Substitutions in an antibody Fv against a Brevibacillus site-specific integrase

The site on this Brevibacillus site-specific integrase posed a mixed chemical problem. Nonpolar helix side chains lay beside acidic ones and next to a loop with exposed backbone, so a binder had to cover greasy surface while satisfying charges and hydrogen-bonding groups.

Target sequence, possibly a single domain of the protein: MNPIAEFEQYLVENGTAPKTIESYVGDVKGFCVYLEGMGVEQPTDLKRFYVSSYKSHLTENKYAVATINKKINSLQAFNCS

Starting Fv: VH: QVQLVQSGAEVKKPGSSVKVSCKASGGKLFFQRISWVRQAPGQGLEWMGWILKIEDTINYAQKFQGRVIITADESSNTAYMELNSLKSEDTAVYYCAKKAPSSGKSKPDPYGQQFAIWGQGTMVTVSS VL: DIVLTQTPLSLPVSLGDQASISCRSSQSLLHSNGNTYLHWYLQKPGQSPKLLIYKVSNRFSGVPDRFSGSGSGTDFTLKISRVEAEDLGVYFCSQSLESFPLTFGAGTKLELK

Structures and outcomes alike came from computational prediction, with nothing measured in a lab. Numbering ran sequentially along each chain. Binder residues are marked VH or VL, and unmarked residues belong to the target. Each variant was compared with its parent, the best design up to that point.

The predicted effect of VH I54V and Q113S on binding was favorable. In CDR-H2, VH Ile54 had lain against Ile4, Lys29 and Cys32, whereas valine, one carbon smaller, kept only Cys32. Position 113 in CDR-H3 had no lasting contact with either side chain. VH Ser102 gained a backbone hydrogen bond with Gly39, while VH Lys99 lost its bond to Gly37. A small reseating of the loops may have helped, though neither substitution was isolated. This variant became the parent.

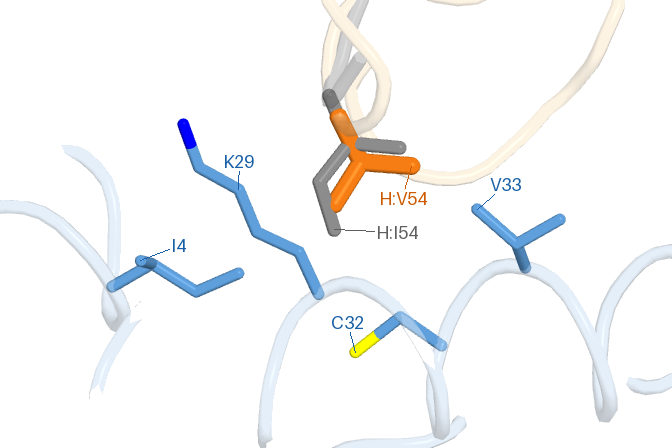
VH I54V near Ile4, Lys29 and Cys32, with the old side chain gray, the new one orange and target residues blue. In every panel, a dashed line is a polar contact in that particular model; the discussion ignores those that don't recur across predictions.

With VH F31Y and R33Y in CDR-H1, the binder was predicted to grip the target far worse. VH Phe31 had nestled among Pro3, Cys32, Pro43 and Thr44, and tyrosine retained only Cys32 and Pro43. Its hydroxyl may have suited this largely nonpolar patch poorly. VH Tyr33 rested on Glu36 without the arginine's backbone hydrogen bond or positive charge. The parent stayed.

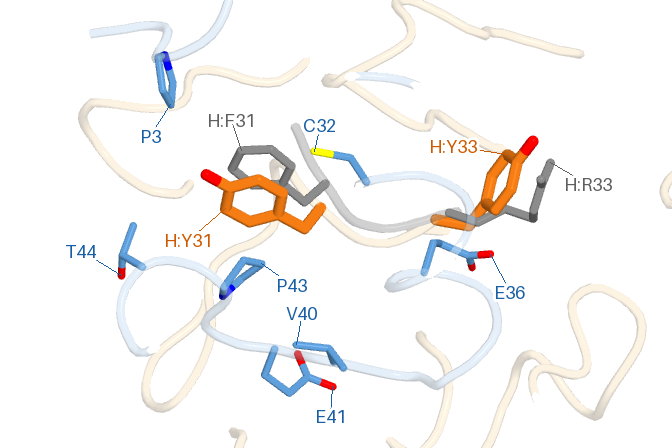
VH F31Y and R33Y with Pro3, Cys32, Glu36 and Pro43.

The model said VH L52M, K99Y and S102K greatly weakened the interface. It could not place the variant reliably, leaving only the parent's contacts to reason from. VH Leu52 had just grazed Val33 and Glu36, but VH Lys99 had formed a salt bridge with Glu36, which tyrosine could not reproduce. VH Ser102 had hydrogen-bonded to the backbone of Met38 and Gly39, where a long lysine may have been awkward.

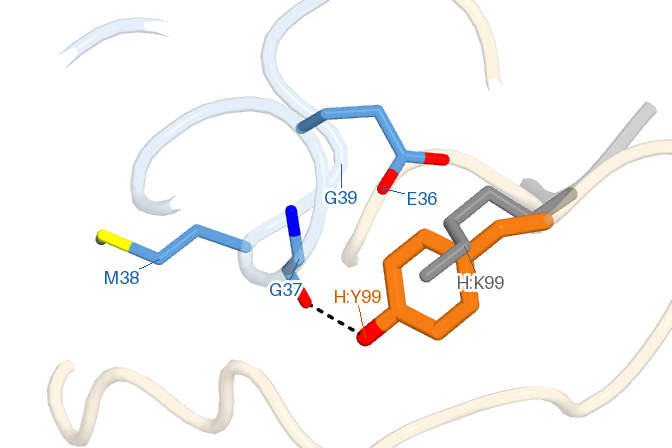
VH K99Y with Glu36, Gly37, Met38 and Gly39.

Put simply, VH E55W, P101D and K107H were expected to make the binder stick far less tightly. No dependable complex emerged. In the parent, VH Glu55 had leaned on Val33, VH Pro101 had lain against Glu41, and VH Lys107 had brushed Glu60. Aspartate next to Glu41 risked charge repulsion, and tryptophan added considerable bulk beside the helix, but their shares of the loss were unknown.

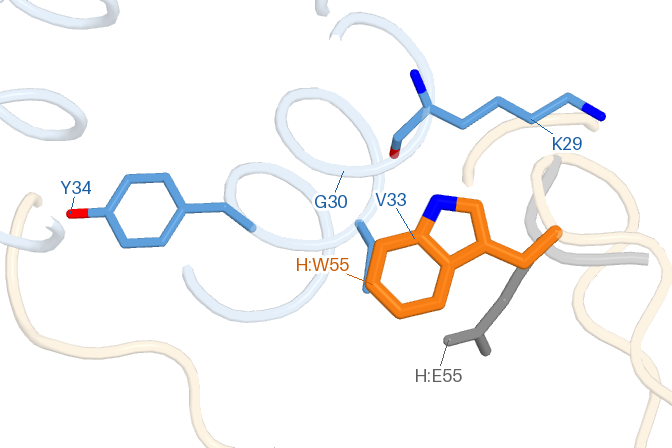
VH E55W laid onto the earlier design's pose, near Lys29, Val33 and Tyr34.

With VH S103I, P108S and P110Y in CDR-H3, the computed binding was worse. VH Pro108 had covered Tyr34, Gly37 and Met38, and serine let go of them. VH Tyr110 took over that surface and reached His57, where the proline had only skimmed Gly37. VH Ile103 came lightly against Val40, Phe49 and Tyr50. The new contacts did not compensate, perhaps because removing two prolines left the loop more flexible.

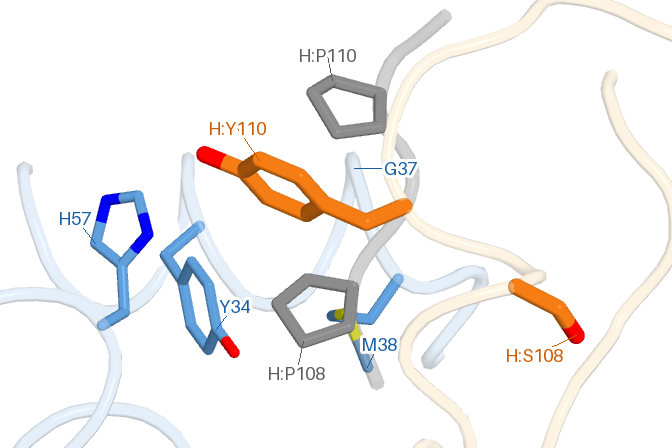
VH P110Y and P108S with Tyr34, Gly37, Met38 and His57, the old binder laid onto the new pose.

Grafting VH I58T and Q114D onto the parent left its predicted grip about the same. Neither position, in CDR-H2 and CDR-H3 respectively, engaged the target before or after. Elsewhere, VH Lys99 regained its bond to the Gly37 backbone, VH Ser102 settled on Gly39 and VH Pro110 on Tyr34, while VH Gln32 lost its bond to the Val40 backbone. These changes may have offset one another, and the parent was retained.

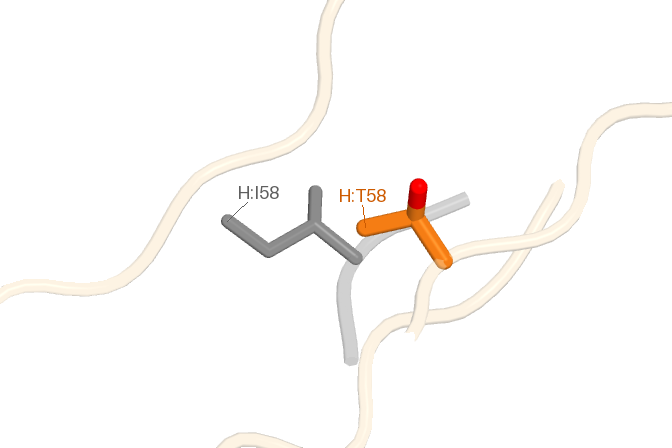
VH I58T, with no target residue close enough to draw.

The computed effect of VH R33G, V54S and G104P on binding was strongly detrimental. The variant had no trustworthy placement. Glycine removed the positive side chain of VH Arg33 beside Glu36, and serine put a polar group where VH Val54 had met Cys32. VH Gly104 had sat at the edge of Met38, Val40, Phe49 and Tyr50, and proline would have restricted the CDR-H3 backbone there. Any of these could have contributed.

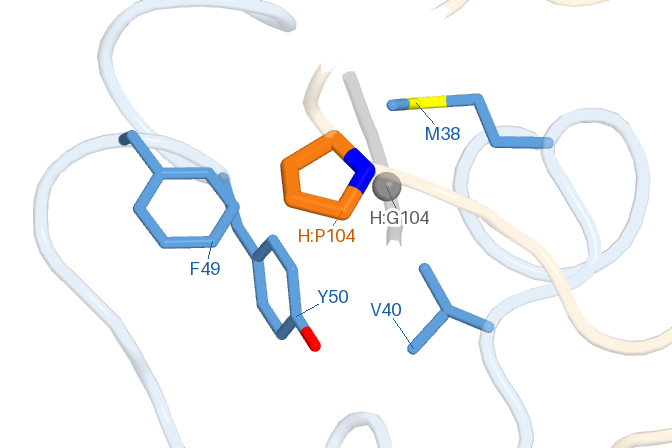
VH G104P laid onto the earlier design's pose, near Met38, Val40, Phe49 and Tyr50.

With VH E55L, S102G and P108L, the binder was expected to hold the target far worse. Its position on the target was uncertain. Leucine could in principle have covered Val33, as VH Glu55 had, or Tyr34, Gly37 and Met38, as VH Pro108 had. However, losing that proline and exchanging VH Ser102 for glycine may have loosened the stretch of CDR-H3 that bonded to Met38 and Gly39.

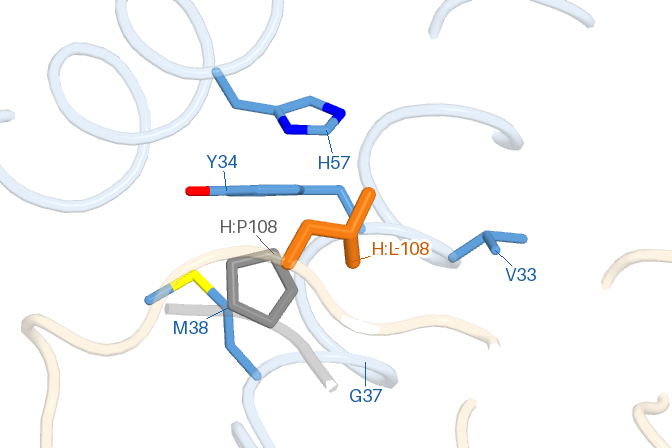
VH P108L with Tyr34, Gly37 and Met38.

According to the model, VH S113Q, VH Q114D and VL L97G strengthened the interface. The first restored the starting glutamine, and the third lay in CDR-L3. None of these positions held a steady contact before or after. VH Lys99 gained a bond to the Gly37 backbone, VH Ser102 met Gly39 and VH Pro110 met Tyr34, while framework VH Glu74 lost its bond to Asn2. The same gains had appeared in the neutral variant containing Q114D, so contacts alone did not explain the improvement. This variant became the parent, with VH Val54 carried along.

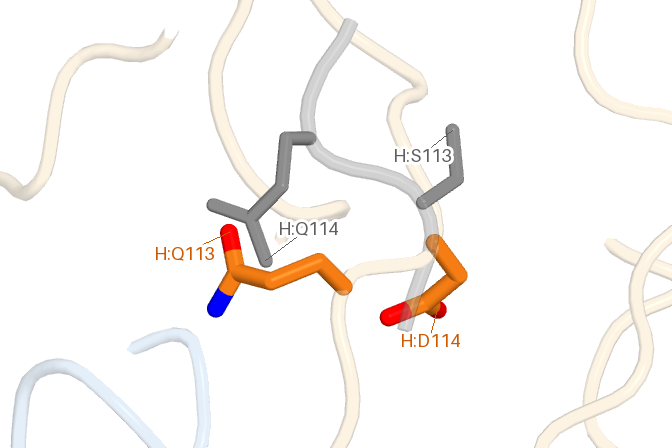
VH S113Q and Q114D, with no target residue close enough to draw.

VH F30H and F31G made the binder stick much less tightly in the prediction. No reliable arrangement was found. VH Phe30 had rested on Asn2, and VH Phe31 on Pro3, Cys32 and Pro43. Histidine was smaller and more polar, and glycine offered no side chain, so CDR-H1 probably lost much of its nonpolar footing.

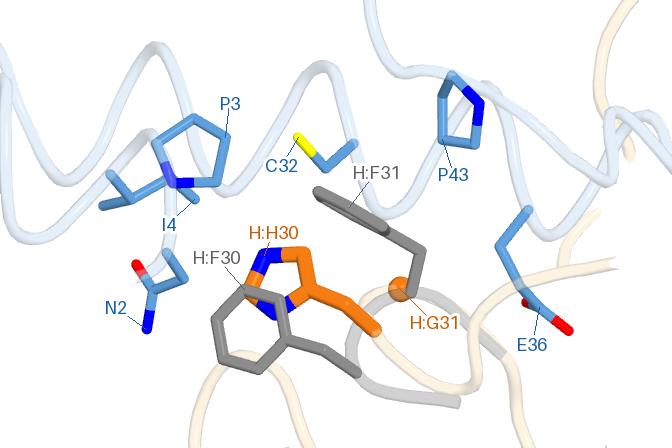
VH F31G and F30H laid onto the earlier design's pose, near Asn2, Pro3, Cys32 and Pro43.

With VH E55D, P110M and I117N in place, the modelled binding was about the same. The shorter VH Asp55 still reached Val33. VH Met110 kept the proline's contacts with Tyr34 and Gly37 but not Met38 or His57, and VH Tyr111 also left His57. VH Asn117 hydrogen-bonded to Glu41, which isoleucine had only grazed, and VH Glu74 regained Asn2. Polar gains may have balanced the lost packing. The parent was kept.

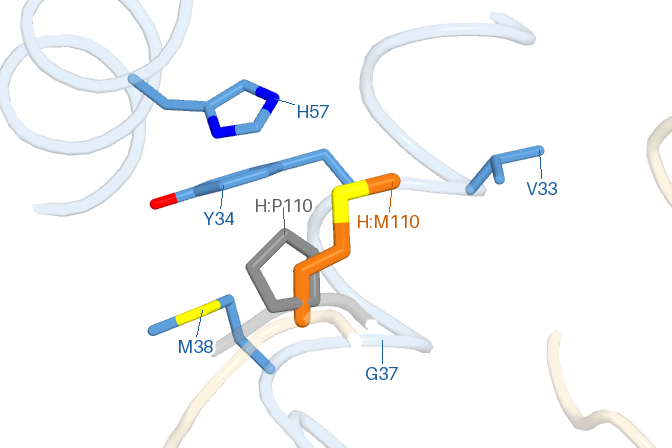
VH P110M with Tyr34, Gly37, Met38 and His57.

Adding VH P101I and D109P to the parent greatly loosened its predicted grip. The model settled on no credible complex. VH Pro101 had lain against Glu41, while VH Asp109 had been marginally close to Gly37 and Met38. Removing one proline and creating a run of three at positions 108 to 110 could have reshaped CDR-H3.

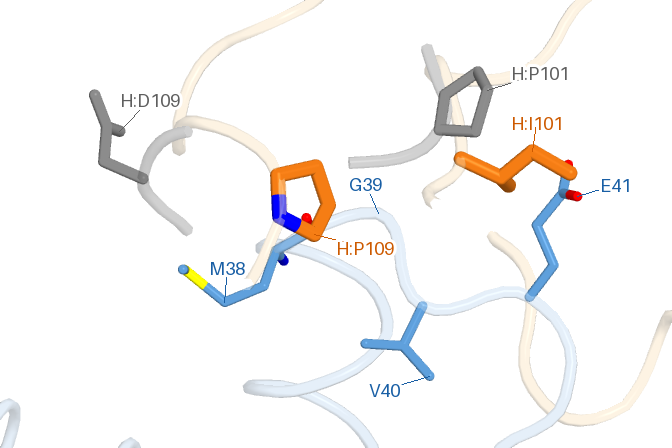
VH P101I and D109P laid onto the earlier design's pose, near Met38, Gly39 and Glu41.

The modelled effect of VH G27D, L52F and S102F was highly detrimental. In CDR-H1, VH Asp27 put a negative charge close to Glu41, where glycine had made only slight contact. VH Phe52 added Glu36 to the leucine's contact with Val33, and VH Phe102 kept the Gly39 backbone bond while spreading onto Met38, Val40 and Phe49. However, VH Arg33 lost its backbone bond to Glu36, and VH Pro110 left Met38 and His57. Repulsion and displacement may have outweighed the aromatic packing.

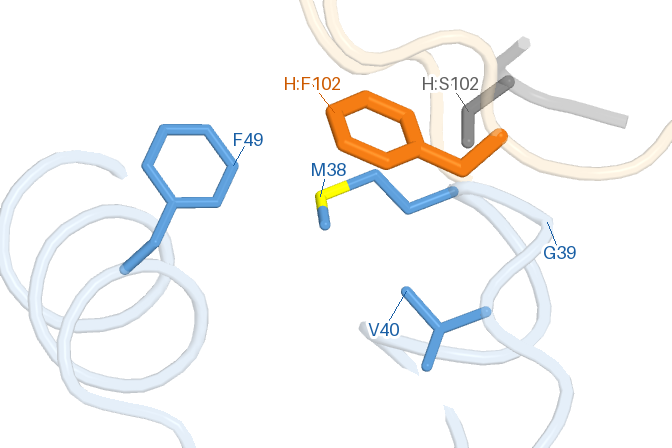
VH S102F with Met38, Gly39, Val40 and Phe49.

With VH G26Y, R33H and P110L, the predicted hold on the target was far worse. The binder shifted position. In CDR-H1, VH Tyr26 lost the glycine's backbone bond to Gln42, and VH His33 kept none of the arginine's interactions with Glu36, including a salt bridge. VH Leu110 retained Tyr34 and His57 but traded Gly37 and Met38 for Val33. Other CDR-H1 residues moved onto Glu36 while framework VH Val2 left Glu41, suggesting that the loop had slipped out of register.

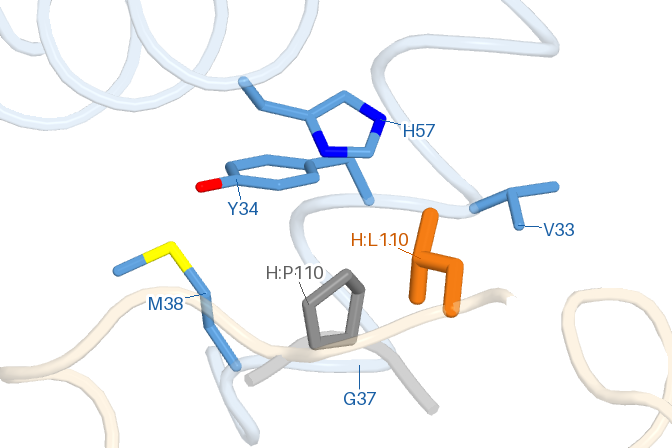
VH P110L with Val33, Tyr34, Gly37, Met38 and His57.

The model said VH R33K, V54E and P110S severely weakened the interface. It gave no convincing placement. Lysine preserved the charge facing Glu36 but lacked arginine's broad hydrogen-bonding group. Glutamate brought a charge to the nonpolar contact with Cys32, and serine offered little to cover Tyr34, Gly37, Met38 and His57. With three changes together, whether lysine alone could serve remained open.

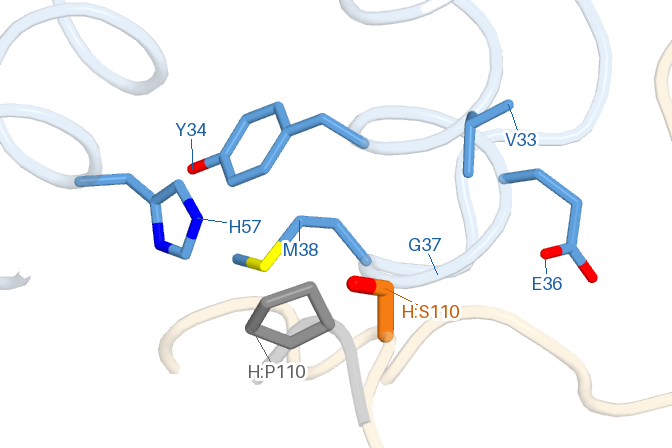
VH P110S laid onto the earlier design's pose, near Tyr34, Gly37, Met38 and His57.

In short, VH G27M and V54Y were expected to make the binder stick far less tightly. VH Met27, like the glycine, only skimmed Glu41. VH Tyr54 extended beyond Cys32 to Ile4, Lys29 and Val33, hydrogen-bonding to the backbone of the latter two. Meanwhile VH Phe31 lost Cys32, VH Arg33 lost its packing against Glu36, and VH Val2 lost its backbone bond to Glu41. The large ring may have won its contacts by crowding CDR-H1.

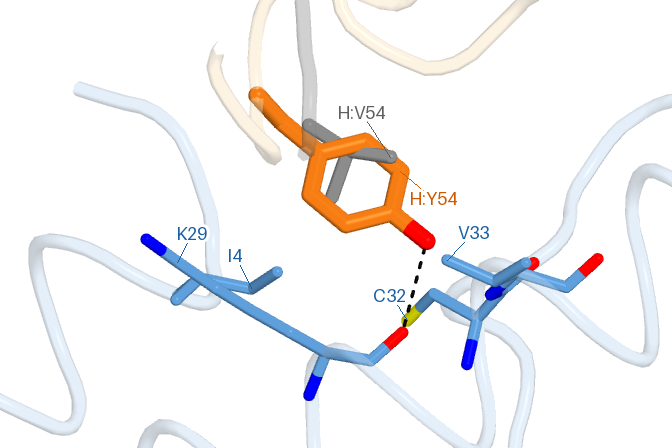
VH V54Y with Ile4, Lys29, Cys32 and Val33.

With VH P101F and D109E in place, the computed binding was much worse. VH Phe101 abandoned the proline's contact with Glu41 for Met38 and Gly39, taking over the Gly39 backbone bond from VH Ser102. VH Arg33 also lost its backbone bond to Glu36. VH Glu109 stayed as peripheral as the aspartate had been, so a displaced CDR-H3 seemed the likelier explanation.

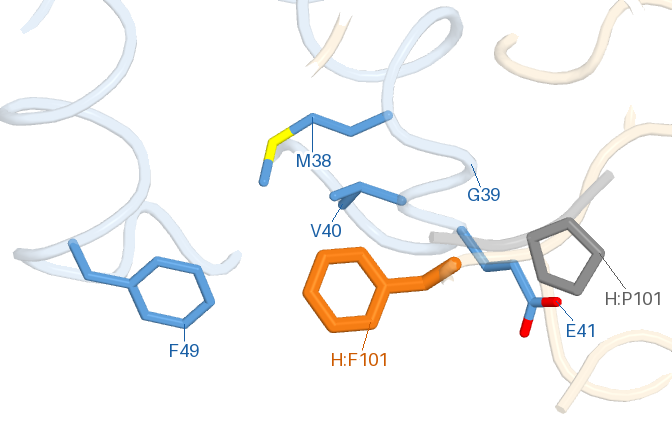
VH P101F with Met38, Gly39 and Glu41.

Grafting VH F30Y, F31Y and K99M onto the parent sharply loosened its modelled grip. The binder could not be located with confidence. The tyrosines added hydroxyls to rings that had met Asn2 and the Pro3, Cys32 and Pro43 patch. Methionine lacked the amine with which VH Lys99 could bond to the Gly37 backbone. Either kind of change might have been responsible.

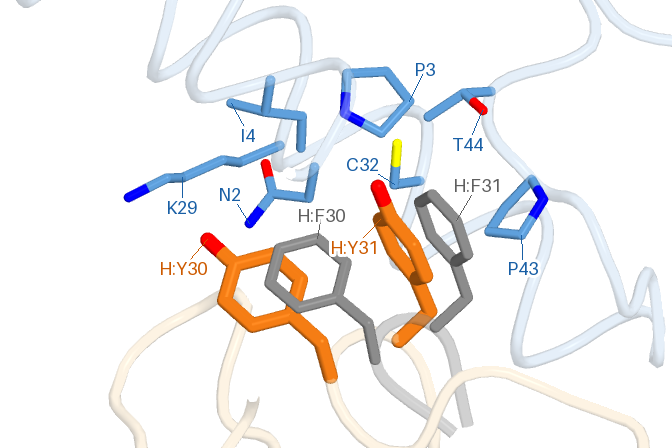
VH F31Y and F30Y with Asn2, Pro3, Cys32 and Pro43.

The best design overall was the variant made with VH S113Q, VH Q114D and VL L97G. It differed from the start by VH I54V, VH Q114D and VL L97G, and was predicted to bind far better, with a confidently modelled interface.

Final Fv: VH: QVQLVQSGAEVKKPGSSVKVSCKASGGKLFFQRISWVRQAPGQGLEWMGWILKVEDTINYAQKFQGRVIITADESSNTAYMELNSLKSEDTAVYYCAKKAPSSGKSKPDPYGQDFAIWGQGTMVTVSS VL: DIVLTQTPLSLPVSLGDQASISCRSSQSLLHSNGNTYLHWYLQKPGQSPKLLIYKVSNRFSGVPDRFSGSGSGTDFTLKISRVEAEDLGVYFCSQSGESFPLTFGAGTKLELK

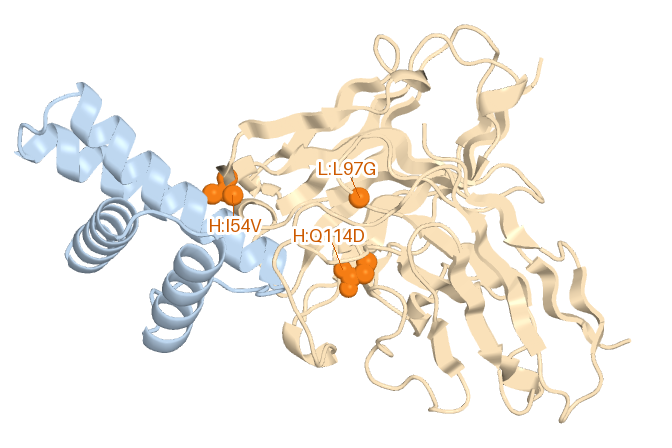
The final complex, with the target pale blue, the binder pale orange and side chains that differ from the start as orange spheres.

The predictions favored an interface carried by VH, though the evidence for each position came from combined substitutions. On the nonpolar side, they favored VH Phe30 at Asn2, VH Phe31 against Pro3, Cys32 and Pro43, a compact VH Val54 on Cys32, and VH Leu52 on Val33. The acidic residues were met by positive side chains, with VH Arg33 at Glu36 and VH Lys98 at Glu41, although the latter was never varied. VH Lys99 bonded to the Gly37 backbone, and the loop from Gly39 to Gln42 took hydrogen bonds from VH Ser102, Gln32, Val2 and Gly26. VH prolines 101, 108 and 110 supplied compact packing and probably held CDR-H3 in shape, with VH Tyr111 resting on His57.

The predictions left some room for aspartate at VH 55, methionine at VH 110 and asparagine at VH 117, which were neutral together, and for changes at positions off the interface. They disfavored variants that placed acids near Glu41, replaced VH Phe31, Arg33 or Lys99, removed VH Pro101 or Pro108, or put polar or bulky side chains at VH 54. Larger aromatic residues often reached more of the target, but the predictions favored preserving the existing hydrogen bonds and close fit.